# Mutations in an antibody Fv designed against a DUF3006 protein

The target is a DUF3006 domain-containing protein from Nanoarchaeota.

Target sequence: MYESFDYIKEGIIYGKIKNIMKDKVIIEISGKEYAFDKPVDINKLNLGDYVRFYMKNNNIIYIEKISQNLYENIKKILESLNE

Starting Fv, with the heavy chain (HC) and light chain (LC) each numbered sequentially: VH: QVQLVQSGAEVKKPGASVKVSCKASGYTFTKYAIHWVRQAPGQGLEWMGRIRPRSGDTKYAPRLQDRVTMTRDTSTSTVYMELSSLRSEDTAVYYCARIVSDFVYPESVWGQGTTVTVSS VL: DVVMTQSPLSLPVTLGQPASISCKSSQSLELLDGLTILNWFQQRPGQSPRRLIYKVFNLESGVPDRFSGSGSGTDFTLKISRVEAEDVGVYYCMQMSKDPHTFGQGTRLEIK

Computed backbone of the complex, before any changes:
């Protein structure tokens, strides 16, 4: 059972694709898996892809693949700032 | 709910030291940095530094680094800010704050402020 | 140190009208991938600061959507689409992209 992601009203989020279902995409964010309605361009993405996506009102407005290195470095910057 | 509660007002003479406490509750104390920010009467906000409660690691504003010390006690979920060699210019309200810019739990929580008055 | 310069420093506004506050940094605040740690705080008279906006344009939980943030690099803006009486106070930008973290001087918003 996947949680709904409703912590951010609008913004850029980074994650990893965990599953692509008929109507939903499952993205891991900060160690937890969340379900989102599939965006229009999901067919360019695969399981295990690292992604950067823009959310507004619980919907993915656009999403794109990024490198694992970029993802890990963004994660490190945020951890260093917040911890 | 996340809360930061600070110690009470202080009146000090120039040359003395002051130590302000900030007790955290409602979250895992060691997970997030605590910042200290001060505000002189009628003036803007000034960042003083931050402490990482897990490690005790600190970073101070260069202008204050020779006089400020931040510590924590994980057993009481409390951070402390000590300012030494006080001057009249150090008269201010001192705030502790948790300022998080994460994707999942972004939140800013501030203590109620502690008034420190330094007068001859 | 990154200097954050706000304008105007005093902002009298008629109720129901828009307001706009500028914040300019002396250095780019962009980190990797354009990540920019620029906050906006509101301080009502006699109160602790309250965050309105984080990471340039993200609205803090519980903040009305008449507040918005924008900008990139060195130029940032806070907007209030329709000023209400409860918006009286001082507004500060704060960058956390660089050490030491620094605030703007503040913008005092008043109803005229």
């Amino acid at each position: 059972m996947y949680e709904s992601f409703d912590y951010i009203k609008e913004g850029i989020i980074y994650g990893k694709i965990k599953n692509i279902m008929k109507d939903k995409v499952i993205i891991e964010i900060s160690g937890k898996e969340y379900a989102f309605d599939k965006p229009v361009d999901i067919n360019k993405l695969n399981l295990g892809d690292y992604v950067r996506f823009y959310m507004k009102n619980n919907n993915i407005i656009y999403i794109e693949k990024i490198s694992q290195n970029l993802y890990e470095n963004i994660k490190k910057i945020l951890e260093s700032l917040n911890e | 709910q996340v809360q930061l509660v600070q110690s009470g007002a202080e009146v000090k003479k120039p040359g003395a030291s002051v130590k302000v406490s900030c007790k955290a509750s409602g979250y895992t104390f060691t997970k997030y940095a605590i910042h200290w920010v001060r505000q002189a009467p009628g003036q803007g906000l000034e960042w003083m530094g931050r402490i990482r409660p897990r490690s005790g690691d600190t970073k101070y504003a260069p202008r204050l680094q020779d006089r400020v010390t931040m510590t924590r006690d994980t057993s009481t979920s409390t951070v402390y800010m000590e300012l030494s060699s006080l001057r009249s210019e150090d008269t201010a309200v001192y705030y502790c704050a948790r300022i998080v810019s994460d994707f999942v739990y972004p939140e800013s929580v501030w203590g109620q402020g502690t008034t420190v008055t330094v007068s001859s | 140190d990154v200097v954050m310069t706000q304008s105007p420093l005093s902002l009298p506004v008629t109720l129901g009208q828009p307001a706009s506050i500028s914040c300019k940094s002396s250095q780019s605040l962009e980190l990797l991938d354009g990540l920019t740690i620029l906050n906006w705080f509101q301080q009502r008279p006699g109160q602790s600061p309250r965050r309105l906006i984080y990471k340039v344009f993200n609205l803090e939980s519980g903040v009305p959507d008449r507040f918005s943030g924008s900008g990139s690099g060195t130029d940032f803006t806070l907007k209030i689409s329709r000023v209400e009486a409860e918006d009286v106070g001082v507004y500060y930008c704060m960058q956390m992209s660089k050490d030491p973290h620094t605030f703007g001087q503040g913008t005092r918003l008043e109803i005229k």

All structures and effects on binding are computed predictions that have not been tested by experiment.

Step 1. HC D102I, LC Y54F and LC F57W enter the starting template together. HC D102 grazes target S30 and N82, LC Y54 grazes target I8, and LC F57 rests on target G11 and I12. The modelled interface deteriorates, and the mutations are dropped. Isoleucine contacts target L78 and N82, phenylalanine meets I8, and tryptophan keeps G11 and I12, while LC M96 loses target L81. These mixed changes identify no single cause.

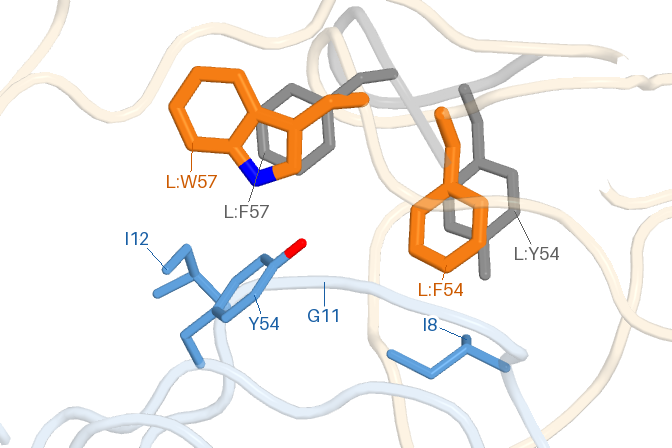
LC F57W and LC Y54F near target I8, G11, I12 and Y54, with old side chains gray, new ones orange and target residues blue. Throughout, dashed lines are the polar contacts of just the one model drawn; the text goes by what most predictions agree on, which may be fewer bonds.

Step 2. HC A33K alters a CDR-H1 residue whose backbone hydrogen-bonds to that of target N82. The score is essentially unchanged, and the template keeps alanine. Lysine preserves that bond, adds others to the target backbone at S80 and L81, and lies along L81 to E83. The shared backbone bond may matter more than the side chain.

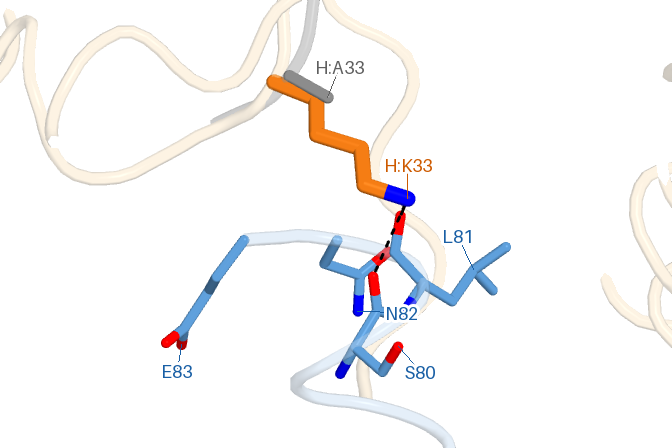
HC A33K beside target S80, L81, N82 and E83.

Step 3. HC R52H replaces a CDR-H2 arginine that hydrogen-bonds to the target S80 side chain and the backbone of S80 and E83. The variant is inferior by the score and is discarded. Histidine holds target E83 but loses S80, probably because it is too short to span both.

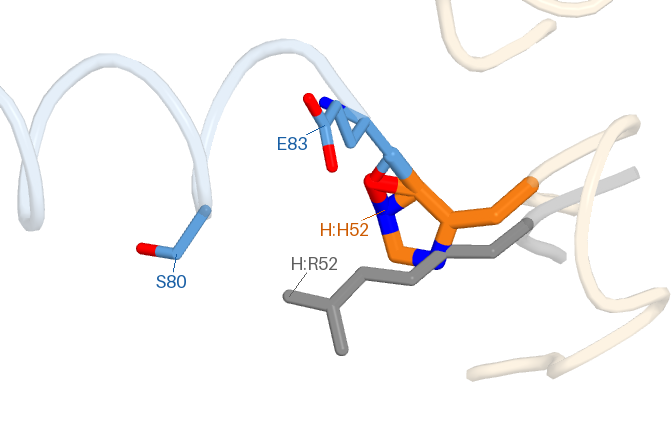
HC R52H with target S80 and E83.

Step 4. HC F103E exchanges a CDR-H3 ring lying against target I13, Y14 and L78 for a carboxylate. The modelled interface improves, making this the template. Glutamate contacts target I13 and I29 and forms a salt bridge with K75, while HC P106 and LC N58 gain contact with target I8. Charge pairing may contribute, as may the repacking nearby.

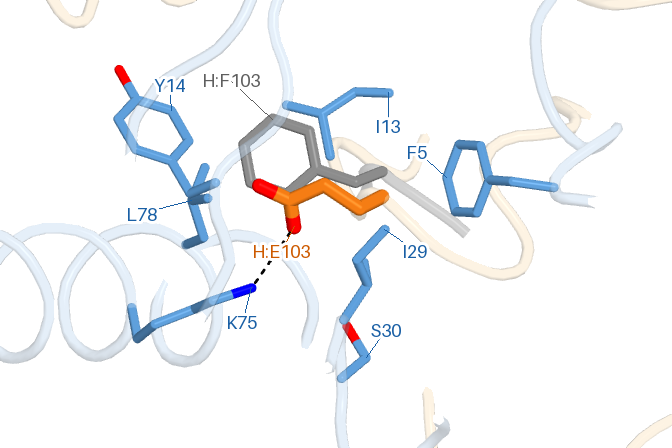
HC F103E among target I13, Y14, I29, K75 and L78.

Step 5. HC E103M, HC P106A and LC L32G are combined. The glutamate pairs with target K75, the proline touches target Y7 and I8, and the leucine covers target L70, N73, I74 and I77. The modelled interface deteriorates, so the template stands. Methionine contacts target Y14, Y71, K75 and L78 without a salt bridge, and neither alanine nor glycine keeps a stable contact. Lost nonpolar packing is a plausible cause, although the effects cannot be separated.

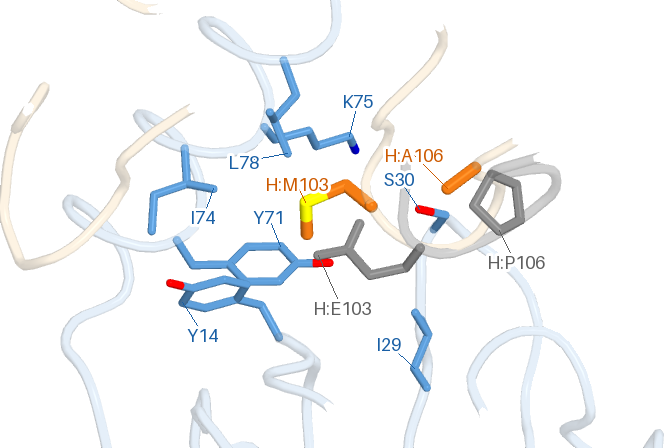
HC E103M and HC P106A, shown with target Y14, Y71, K75 and L78.

Step 6. HC R52K substitutes another cation for the arginine bonded to target S80 and E83. The result is comparable by the score, and arginine stays. Lysine still lies against target E83 and bonds to the S80 backbone. Since histidine lacks that bond, a long, positive side chain that reaches S80 appears to suit this helix end.

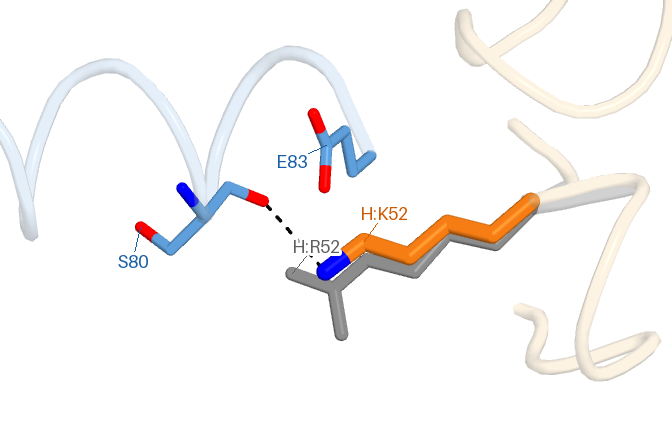
HC R52K with target S80 and E83.

Step 7. HC S101H enlarges a CDR-H3 residue that bonds through its backbone to target N82. The variant is superior by the score and becomes the template. Histidine retains the bond and adds packing against target L81, while HC D102 hydrogen-bonds to target N82 and HC E103 to the target Y14 backbone. The ring probably helps by covering a nonpolar surface that serine cannot.

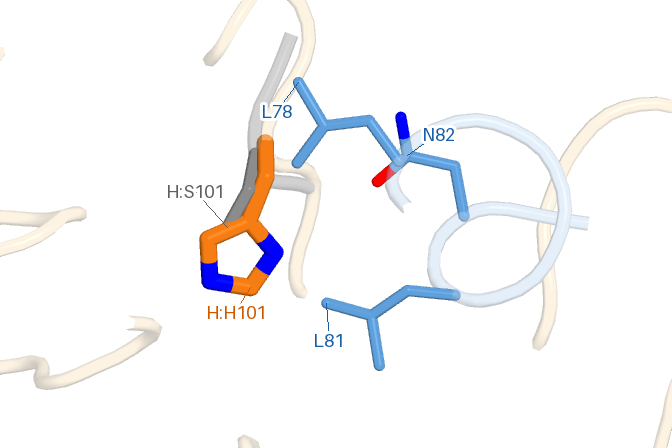
HC S101H near target L78, L81 and N82.

Step 8. HC I34M changes a CDR-H1 residue with no persistent target contact. The modelled interface is about as good as before, and the mutation is not kept. Methionine also stays clear of the target, which likely explains the neutral result.

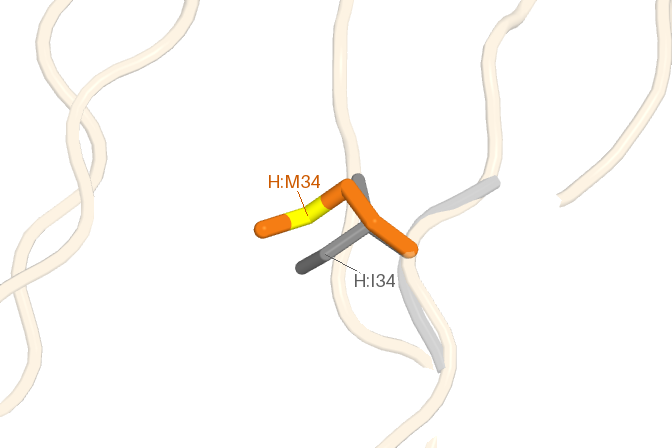
HC I34M, with no target residue close enough to show.

Step 9. HC K31H, HC P106I and LC N58Y are introduced together. The lysine skims target N82 and E83, and the proline contacts target Y7. The asparagine touches target I8 and G11 and hydrogen-bonds to the I12 backbone. By the score the combination is inferior, and it is set aside. Histidine remains peripheral, isoleucine loses target Y7, and tyrosine meets I8 and I13 without the backbone bond. Either loss could contribute.

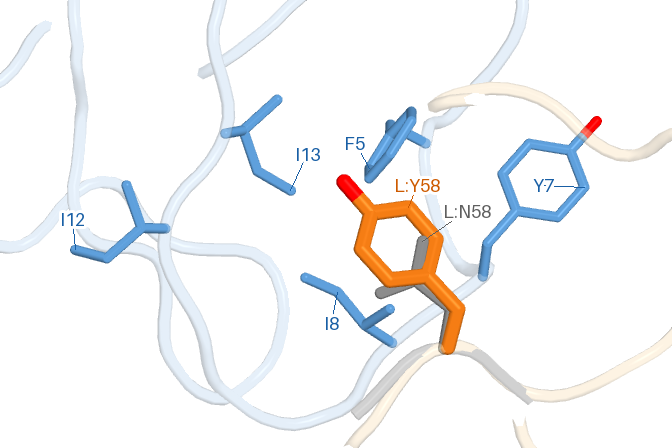
LC N58Y near target I8, I12 and I13, with the old binder superposed on the new pose.

Step 10. LC F57P, E60V and S61G all fall in CDR-L2. The phenylalanine rests on target I12, the glutamate has no stable contact, and the serine brushes target D6 to I8. The modelled interface improves, and all three mutations join the template. Proline keeps target I12, valine lightly touches Y7 and K9, and glycine forms a backbone-to-backbone hydrogen bond with Y7. Glycine's flexibility may permit this pairing, but its contribution is not isolated.

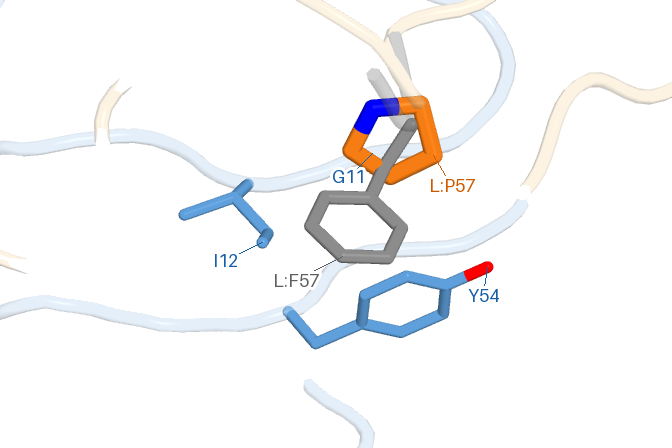
LC F57P near target G11, I12 and Y54.

Step 11. HC V104Y enlarges a CDR-H3 residue lying against target Y7 and S30. The score holds about level, and valine remains. Tyrosine additionally reaches target K32 and Y34, hydrogen-bonding to Y34 and the I29 backbone. Losses elsewhere, including the bond from HC D102 to target S30, may offset these gains.

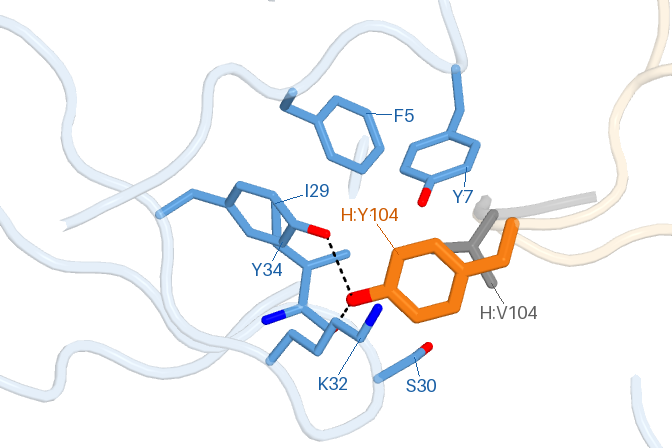
HC V104Y among target Y7, I29, S30, K32 and Y34.

Step 12. LC P57T replaces the proline that contacts target I12. The modelled interface neither improves nor deteriorates appreciably, so proline stays. Threonine only skims target E10 to I12, suggesting that close packing here is dispensable. HC E103 also loses its salt bridge with target K75, so that pair alone may not explain step 4.

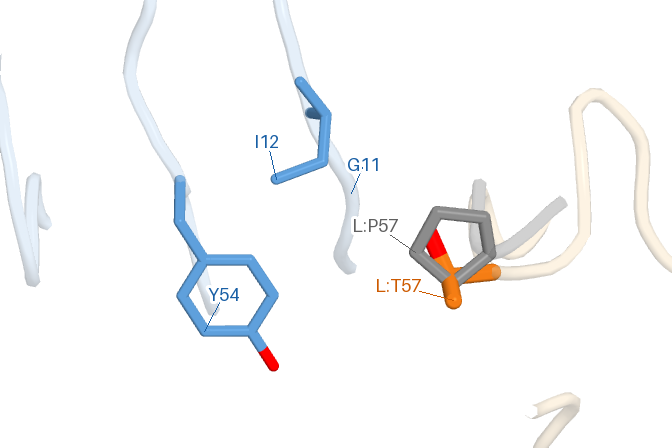
LC P57T near target G11, I12 and Y54.

Step 13. HC Y32R, LC L32V and LC N58F are applied together. The tyrosine contacts target N82, the leucine spans target L70, N73, I74 and I77, and the asparagine bonds to the target I12 backbone. The modelled interface deteriorates sharply, and the template is retained. Arginine scarcely reaches target N82 and E83, valine keeps only I74 and I77, and phenylalanine touches I8, G11 and I12 without the hydrogen bond. Eroding several separate patches at once may account for the size of the decline.

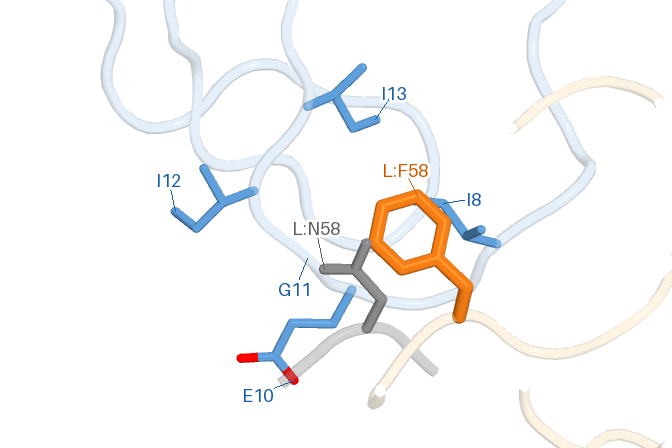
LC N58F near target I8, G11 and I12.

Step 14. HC V100I adds a carbon to a side chain resting on target N82. The variant is roughly equivalent by the score and is not adopted. Isoleucine makes the same contact, so its extra bulk seems to be tolerated without benefit.

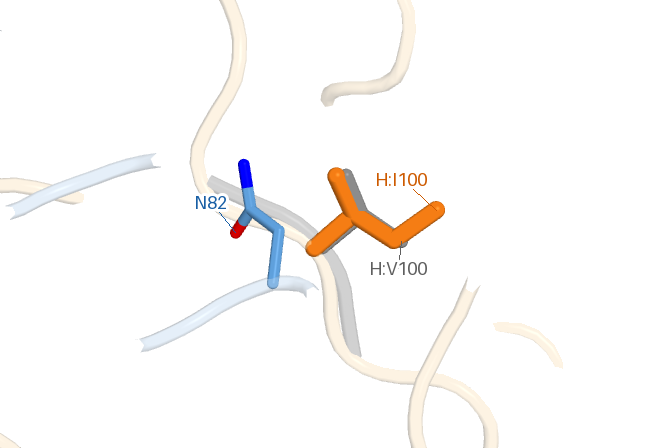
HC V100I beside target N82.

Step 15. LC P57Y puts an aromatic ring in place of the proline against target I12. The score shows little change, and the template keeps proline. Tyrosine maintains that contact, while HC E103 again trades target I8, I29 and K75 for I13. With proline, threonine and tyrosine performing alike, LC position 57 appears permissive.

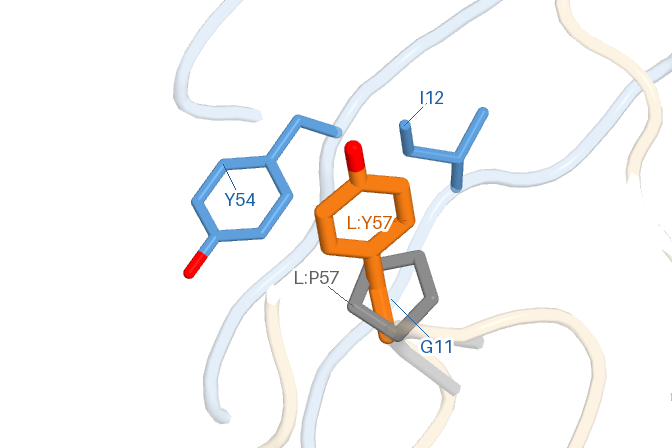
LC P57Y near target G11, I12 and Y54.

The best design is the template from step 10, which carries HC S101H and F103E with LC F57P, E60V and S61G. It is far superior to the starting Fv by the score, and its interface is predicted with confidence.

Final sequence: VH: QVQLVQSGAEVKKPGASVKVSCKASGYTFTKYAIHWVRQAPGQGLEWMGRIRPRSGDTKYAPRLQDRVTMTRDTSTSTVYMELSSLRSEDTAVYYCARIVHDEVYPESVWGQGTTVTVSS VL: DVVMTQSPLSLPVTLGQPASISCKSSQSLELLDGLTILNWFQQRPGQSPRRLIYKVPNLVGGVPDRFSGSGSGTDFTLKISRVEAEDVGVYYCMQMSKDPHTFGQGTRLEIK

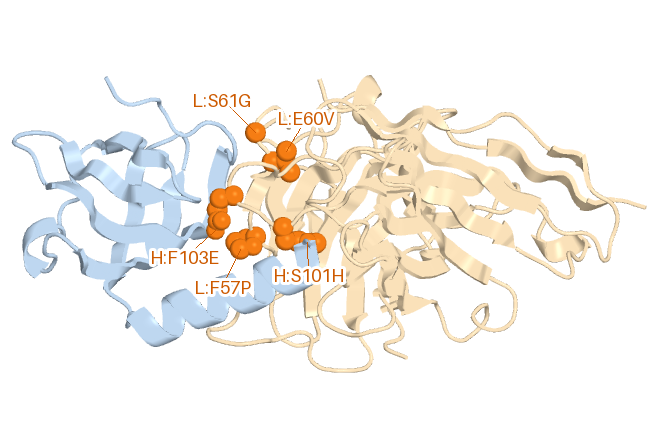
The final complex, with the target pale blue, the binder pale orange and side chains that differ from the start as orange spheres.

Against this target, the predictions favor nonpolar cover along the helix from L70 to L81, supplied by LC L32, L35, I37 and M96 and extended by the ring of HC H101. At target S80 to E83, they favor a long cation at HC 52, packing from HC Y32, and backbone bonds from HC A33 and H101. Glutamate is preferred to phenylalanine at HC 103, although its salt bridge appears dispensable. LC D33 supplies another acid, which pairs with target R52.

Along target Y7 to I12, the favored design relies on hydrogen bonds to the backbone, made by the LC N58 side chain and the main chain of LC L59 and G61. Extra bulk at HC 33, 100 or 104 brings no predicted advantage. The models argue against histidine at HC 52 and, on the weaker evidence of combined mutations, against shrinking LC L32, replacing HC Y32 or P106, or placing an aromatic residue at LC 58.